Side-chain swaps in a minibinder against THEM4

The target was acyl-coenzyme A thioesterase THEM4.

Target sequence: MGFMDYEDDQMCFVCGKQNADGLHLHFEMIGDDRIRTEFTPPKRFQGWKDILHGGIIATILDEVMVNGAYLRNIHAVTTKLEMRLRRPAAIGARLIFYGQIIKQDTRTVTTKAWAEQEDGTIVAEATGLLMKV

Starting binder, 66 residues: SDDYYVRIEVKPFPSKDGYYFAASLTVNDKEYLKITGSAKNPRDAYKKAKKAKRKLFFKLIFLIKS

The predicted pose of the binder on its target:
């Protein structure tokens, strides 16, 4: 019935504190436009043997862009999302995800996101266009 | 070594009977899923599009296992 819900009930898979099955990622806000989180993939999130499922990477990339805006009190929805998954990420290997607000207009927010291995190698990247609600 | 390029687009569309929305998932230039529906207004269209985005991500999980 209520197919829209603006309430944050903390059940978000990526960052929700009340979702026992979630990732519980902790976000660090950096300056006025960037957000950072770390994720060391456990084996239960593998796709192929010992490779982090690409869908999990995509989900985190989307979240750092949307949550980077939300934590700054910008309530917006994604209207366009483009991602490039460039190389596999190993189970057990620490990843660092960043989200960054590139531009903010009256109605839109332009964002980007990326994921790095500890050595700085980019394994995935994304851009997003969000519409303020 | 093959990259995955994923595109998700979500937008409302006006019609003579109101609004509708479309949400689409494209991976490596191939469209795998498109969800459409009706909406009462642009805000409702965005709400329904957000729900559709969740379904697109669910489909994506089965497409990019590695």
């Amino acid at each position: 019935m209520g197919f829209m819900d603006y309430e944050d009930d903390q059940m978000c898979f990526v960052c929700g504190k009340q979702n026992a099955d979630g990732l519980h990622l902790h976000f660090e806000m950096i300056g006025d436009d960037r957000i950072r989180t770390e994720f060391t993939p456990p084996k239960r999130f593998q796709g192929w043997k010992d490779i982090l499922h690409g869908g999990i990477i995509a989900t985190i990339l989307d979240e750092v862009m949307v949550n980077g805006a939300y934590l700054r009190n910008i309530h917006a929805v994604t209207t366009k999302l483009e991602m490039r998954l460039r190389r596999p990420a190993a189970i057990g290997a620490r990843l660092i995800f960043y989200g960054q607000i590139i531009k903010q207009d009256t109605r839109t927010v332009t964002t980007k996101a990326w994921a790095e291995q500890e050595d700085g190698t980019i394994v995935a990247e994304a851009t997003g266009l969000l519409m303020k609600v | 070594s093959d990259d995955y390029y994923v595109r998700i687009e979500v937008k409302p569309f006006p019609s003579k009977d109101g609004y509708y929305f479309a949400a689409s998932l494209t991976v490596n230039d191939k469209e795998y899923l498109k969800i459409t529906g009706s909406a009462k207004n642009p805000r409702d269209a965005y709400k329904k599009a957000k729900k559709a985005k969740r379904k697109l991500f669910f489909k994506l999980i089965f497409l990019i296992k590695s």

All structures and all gains or losses in binding were computational predictions, and none was checked by measurement.

Round 1. Y5D+V10I+F57L yielded a binder predicted to be about equivalent to the starting design, which remained the parent. On the binder's first strand, D5 replaced tyrosine's hydrogen bond to target R84 with a salt bridge, and I10 kept the backbone pairing with target T79. On the first helix, F57 had lain against target A58, D62, L81 and M83, whereas the smaller leucine reached only D62. Binder Y46 also lost target M131. These changes may have been minor or may have offset one another.

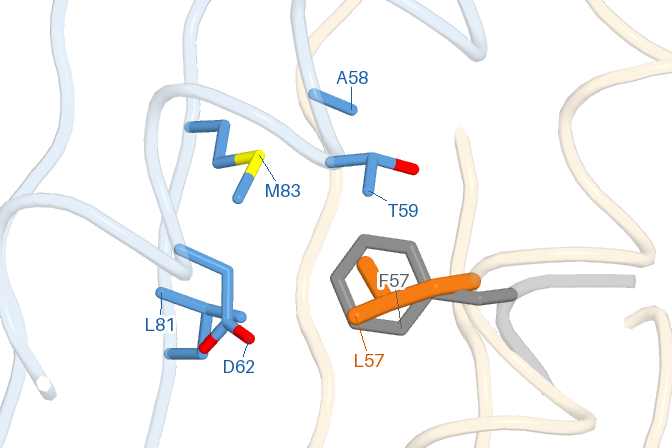
F57L near target A58, T59, D62, L81 and M83, with the old side chain gray, the new one orange and target residues blue. Dashes in these pictures mark polar contacts in a single prediction; only those that persist from model to model count as bonds in the text.

Round 2. In the D3S variant, the modelled hold on the target was weaker, and the swap was dropped. D3, in the binder's opening loop, had formed a salt bridge with target R84. The variant could not be placed reliably, so its contacts were unknown, but leaving that arginine without a nearby acid was a plausible cost.

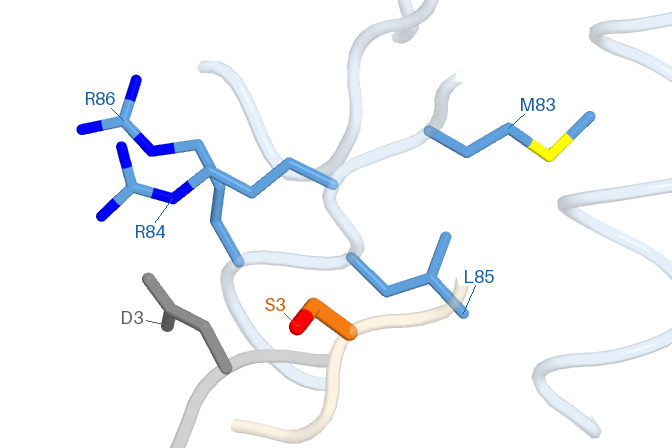
D3S near target M83, R84, L85 and R86, with the variant laid onto the parent's pose.

Round 3. Checked R7F in silico; it looked like a wash, and the parent stayed. Arginine and phenylalanine at this strand position both rested against target E82. The positive charge apparently added little, despite the neighbouring acid.

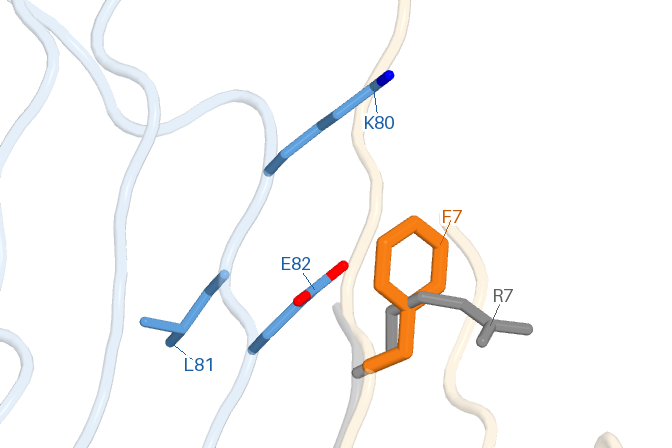
R7F beside target K80, L81 and E82.

Round 4. With Y4L+I8E applied, predicted binding went down sharply, and both swaps were discarded. Binder Y4 and I8 had paired through their backbones with target L85 and L81, respectively, and laid their side chains against those leucines. The variant gave no trustworthy pose. A carboxylate beside the nonpolar L81 was a likely problem, though the loss of the Y4 ring could also have mattered.

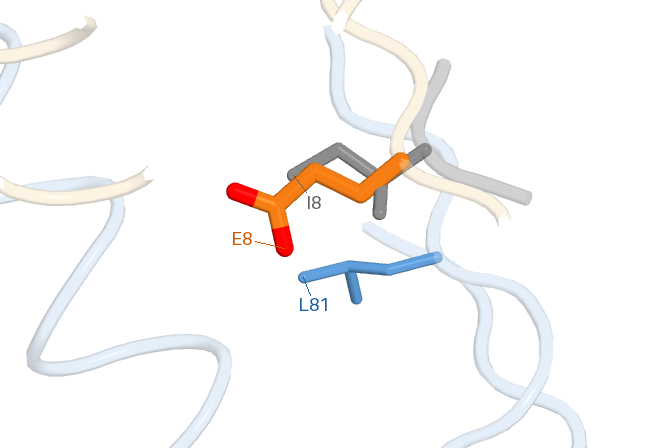
I8E beside target L81.

Round 5. The binder bearing Y5D+E9V+S66Q was predicted to engage the target about as tightly as the parent, which was retained. D5 again formed a salt bridge with target R84. On the same strand, E9 had leaned on target K80, while valine only grazed T79 and K80. At the binder's C-terminus, Q66 turned a glancing contact with target W48 into a backbone hydrogen bond, without net benefit.

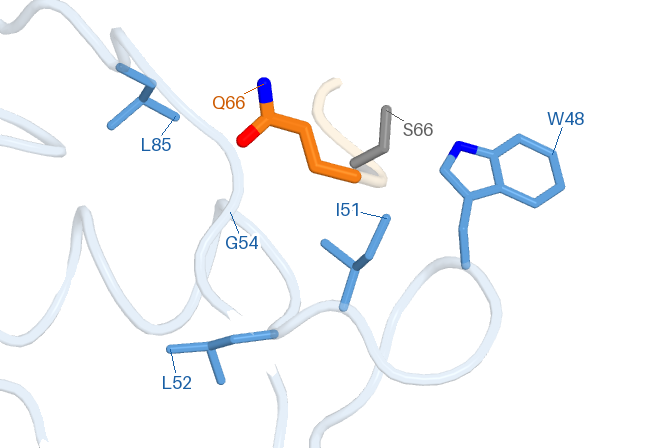
S66Q among target W48, I51, L52, G54 and L85.

Round 6. V10I+I61F yielded a binder predicted to be tighter, and it became the parent. I10 preserved the backbone pairing with target T79. On the binder's helix, I61 had touched and hydrogen-bonded to target H53, whereas the phenylalanine ring spread across H53, G55 and I56. Binder Y46 lost target M131. Glycine leaves room for a flat ring, so better surface coverage was a reasonable explanation, although I61F was not tested alone.

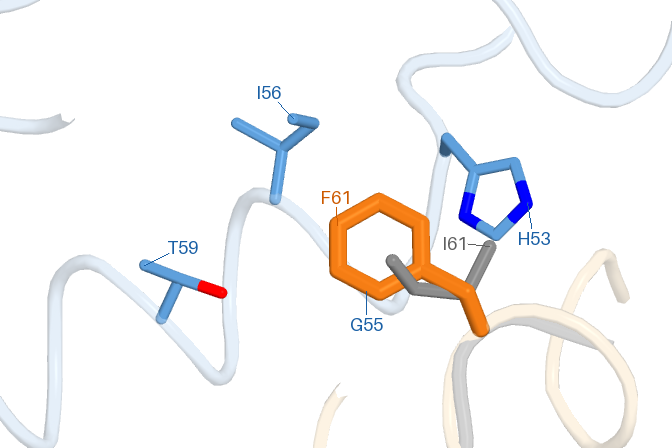
I61F near target H53, G55, I56 and T59.

Round 7. In the I64A variant, the predicted hold on the target was much weaker, so isoleucine stayed. From the binder's closing loop, I64 had covered target G54, G55 and L85. Alanine made a backbone hydrogen bond to G54 but reached neither of the others. Farther away, binder Y5 and K53 lost their hydrogen bonds to target R84 and T78, and Y5 picked up target E82. This single swap suggested that nonpolar bulk at position 64 helped seat the wider interface.

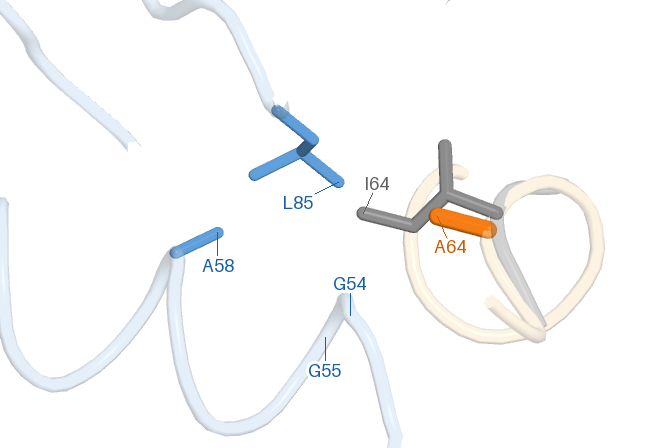
I64A near target G54, G55, A58 and L85.

Round 8. Checked D2H+P12F+R43E in silico; it looked like an upgrade, and all three swaps were carried forward. Loop residue D2 had only brushed target L85, while histidine settled against target P88. On the helix, R43 had skimmed target M4 and D5, and glutamate made fuller contact with M4. Strand position 12 barely reached target T79 with either side chain. The histidine–proline contact or a more regular strand might have helped, but the contributions could not be separated.

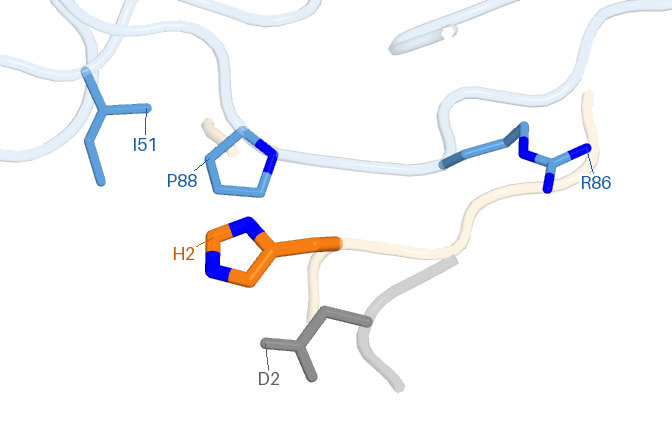
D2H near target I51, R86 and P88.

Round 9. With E9V+K47R+K65P applied, predicted binding went up, and this variant became the parent. V9 again gave up most of its contact with target K80, and helix position 47 had no lasting partner before or after. In the closing loop, P65 kept target W48 and the backbone bond to G54 but let go of G47, while binder I64 lost target L85. The contacts did not explain the gain. Proline might have stiffened the loop, and valine generally suits strands.

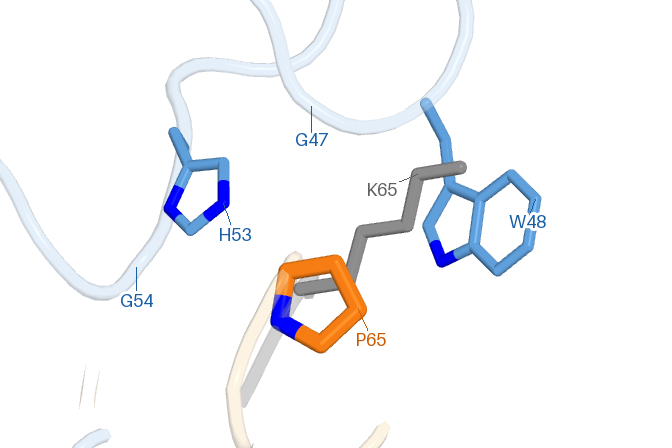
K65P near target G47, W48, H53 and G54.

Round 10. The binder bearing S66P was predicted to engage the target less tightly than the parent and was set aside. S66 had hydrogen-bonded to target W48 and touched H53. Proline still bonded to W48 and lay against it and G47, but left H53. Binder I64 regained target L85 while losing G55 and its backbone bond to G54, and binder Y4 lost its side-chain contact with L85. A second consecutive proline may have pulled the tail out of its preferred seat.

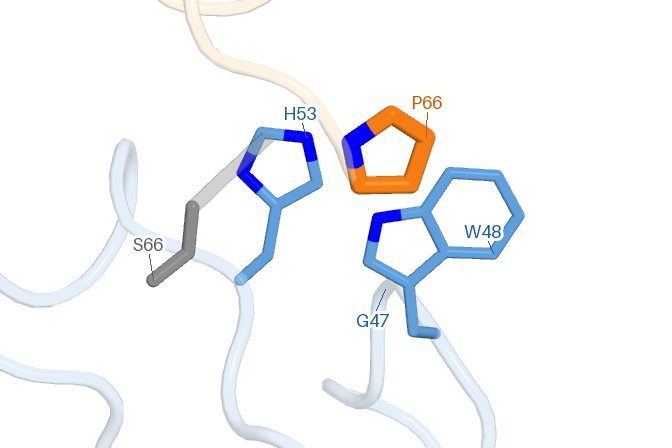
S66P near target G47, W48 and H53, with the parent laid onto the variant's pose.

Round 11. Y5D+R54H+S66V yielded a binder predicted to be looser, and the parent stood. D5 made its usual salt bridge with target R84, and helix position 54 had no consistent target contact as either residue. V66 touched target I51 instead of H53 and lost the hydrogen bond to W48, while binder I64 regained target L85. Since Y5D had appeared in neutral variants, suspicion fell on the altered tail, though R54H could not be excluded.

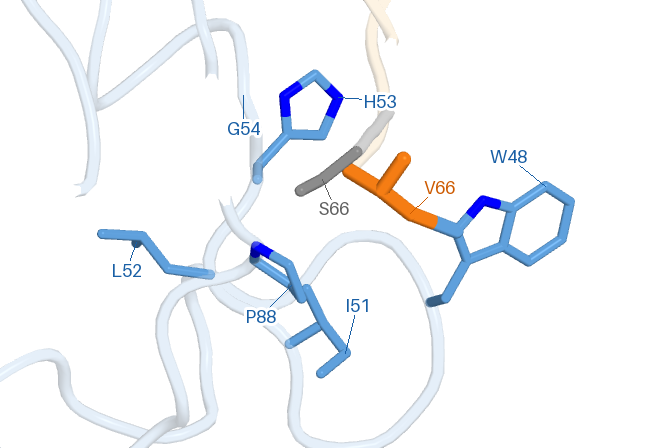
S66V among target W48, I51, L52, H53, G54 and P88.

Round 12. In the P14F variant, the computed hold on the target was stronger, and the swap was adopted. Neither residue at this position on the binder's first strand made lasting contact with the target, but binder Y46 recovered target M131. The effect was presumably indirect, perhaps through a change in how the strand sat against the binder's own helix.

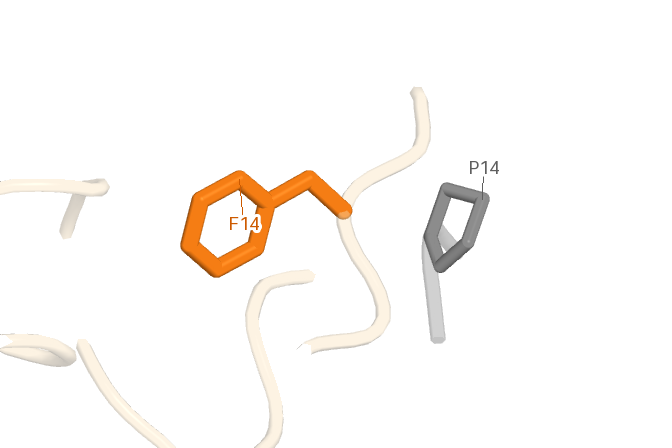
P14F, with no target residue close enough to be drawn.

Round 13. Checked F12L+K53S+F57T in silico; it looked like a large downgrade and was rejected. In the parent, F12 now lay against target V77 and M131, and K53 formed a salt bridge with target D62 and a hydrogen bond with T78. Neither replacement kept a regular contact. F57 had covered target A58, T59, D62, L81 and M83, whereas threonine only grazed T59. Binder Y4 lost its side-chain contact with target L85, and binder I64 exchanged target G54 for L85. Shrinking all three side chains probably hollowed out the interface, with each one's share unknown.

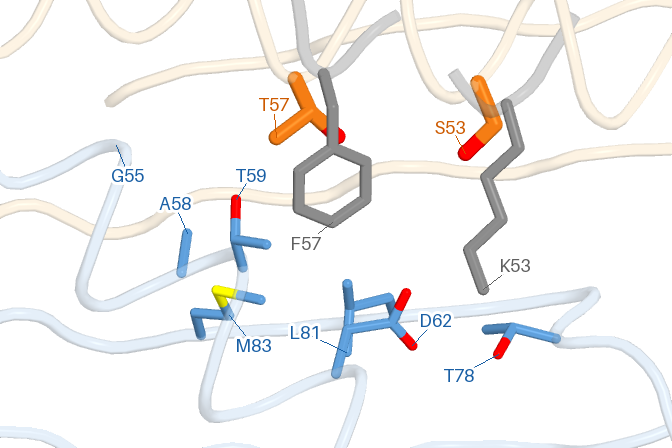
F57T and K53S near target G55, A58, T59, D62, T78, L81 and M83.

Round 14. With D3N+I8E applied, predicted binding went down steeply, and neither swap was kept. N3 lost the salt bridge to target R84 and only skimmed L85 and R86. E8 retained its backbone pairing with target L81 but lost the side-chain contact. Binder H2 picked up target P88, but binder K53 and F57 lost target T78 and M83, respectively. As in round 4, a charge beside L81 was a likely liability, again accompanied by a second swap.

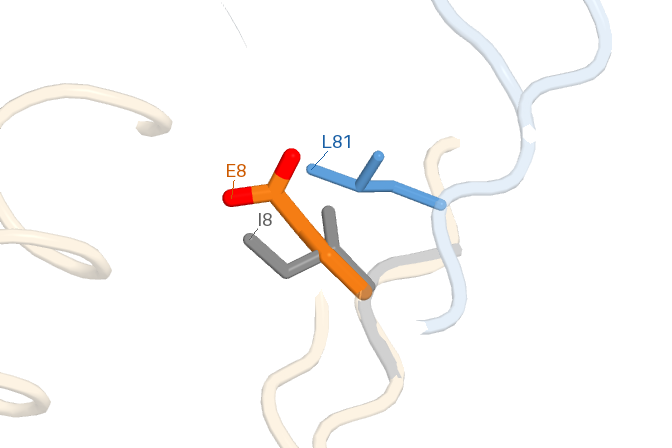
I8E next to target L81.

Round 15. The binder bearing D3H+Y5D was predicted to engage the target about as tightly as the parent, which carried on. H3 gave up the salt bridge and only brushed target R84, L85 and R86, while D5 formed its own salt bridge with R84. Read alongside round 2, this suggested that the arginine benefited from an acidic partner that either position could supply.

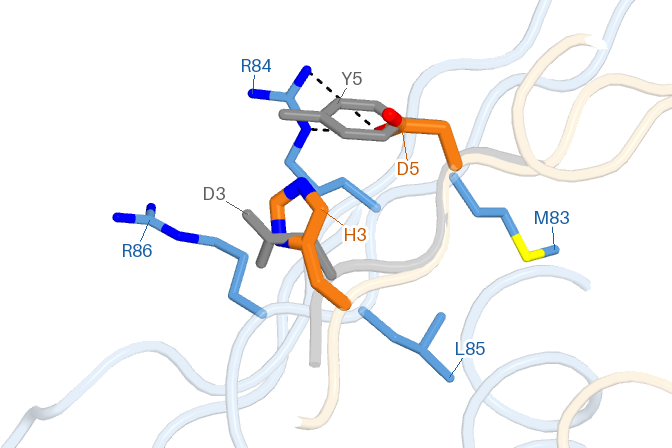
D3H and Y5D beside target M83, R84, L85 and R86.

Round 16. R7M+Y46F yielded a binder predicted to match the parent, so neither swap was taken up. M7 kept target E82 and added K80. On the helix, F46 covered target V77, M131 and V133 just as tyrosine had, implying that the hydroxyl was dispensable on this nonpolar patch. Binder Y5 moved from target R84 to a hydrogen bond with E82, and binder V6 gained side-chain contact with target M83.

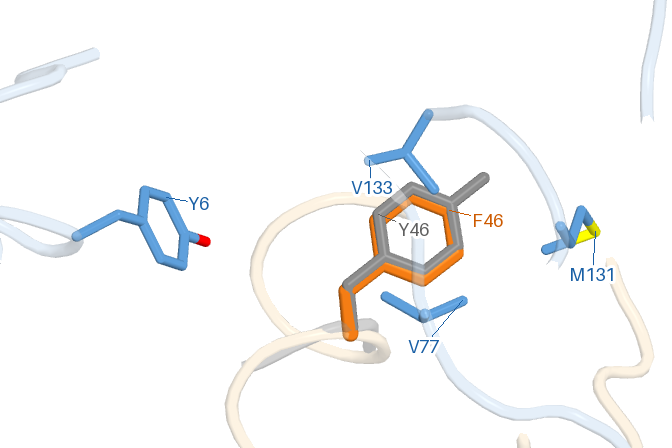
Y46F near target Y6, V77, M131 and V133.

Round 17. In the V6I+V9F+F61W variant, the predicted hold on the target was essentially unchanged, and the parent stayed. I6 kept its backbone pairing with target M83 and added side-chain contact with M83 and L85, while F9 reached target K80. W61 retained the phenylalanine's contacts, extended to target F13, and added hydrogen bonds to T59 and the G55 backbone. These extra contacts brought no evident gain, for reasons the model did not reveal.

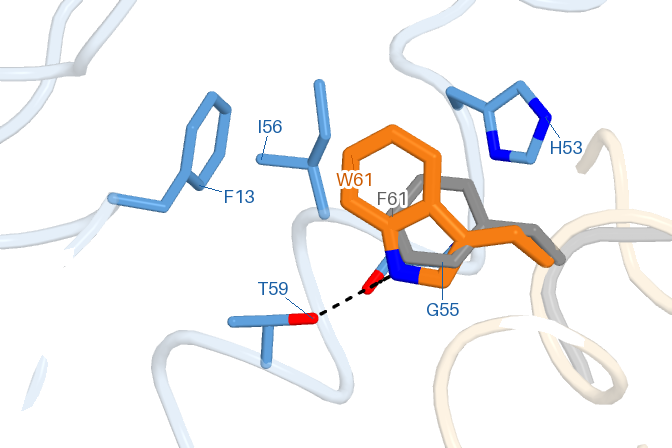
F61W among target F13, H53, G55, I56 and T59.

The best design was the round 12 variant, carrying D2H+E9V+V10I+P12F+P14F+R43E+K47R+I61F+K65P. It was predicted to bind far better than the starting design, with a confidently modelled interface.

Final binder: SHDYYVRIVIKFFFSKDGYYFAASLTVNDKEYLKITGSAKNPEDAYRKAKKAKRKLFFKLFFLIPS

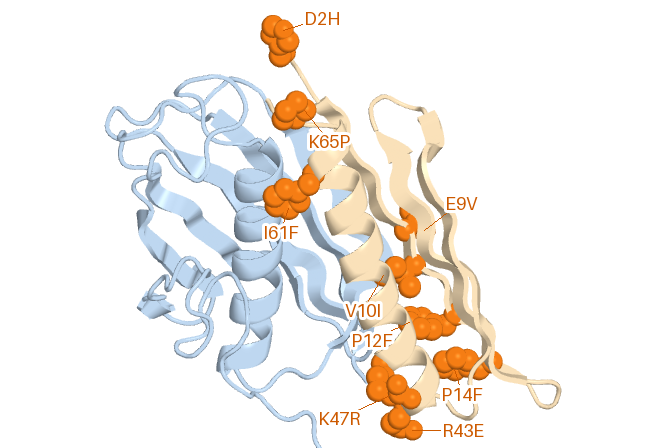
The whole final complex, with the target pale blue, the binder pale orange and side chains that differ from the start shown as orange spheres.

Overall, the predictions favored a binder strand paired with the target's exposed strand, with binder positions 4, 6, 8 and 10 bonded through the backbone to target L85, M83, L81 and T79. They favored nonpolar side chains at 4 and 8 and an acid at 3 or 5 for target R84, while 7 and 9 were permissive. On the binder's helix, the preferred arrangement had an aromatic ring at 46, joined by strand residue F12, over the target's V77 and M131 patch. It also had lysine at 53 for target D62 and T78, a sizeable hydrophobe at 57 near target L81 and M83, and an aromatic at 61 over target H53, G55 and I56. Away from the interface, phenylalanine was preferred to proline at 14.

In the tail, the predictions favored isoleucine at 64 against target G54 and G55, accepted proline at 65, and leaned toward serine or glutamine at 66 near target W48. The clearest things to avoid, each tested alone, were alanine at 64, proline at 66, and serine at 3 without another acid for R84. Combined swaps also argued against glutamate at 8 and against shrinking 12, 53 and 57 together.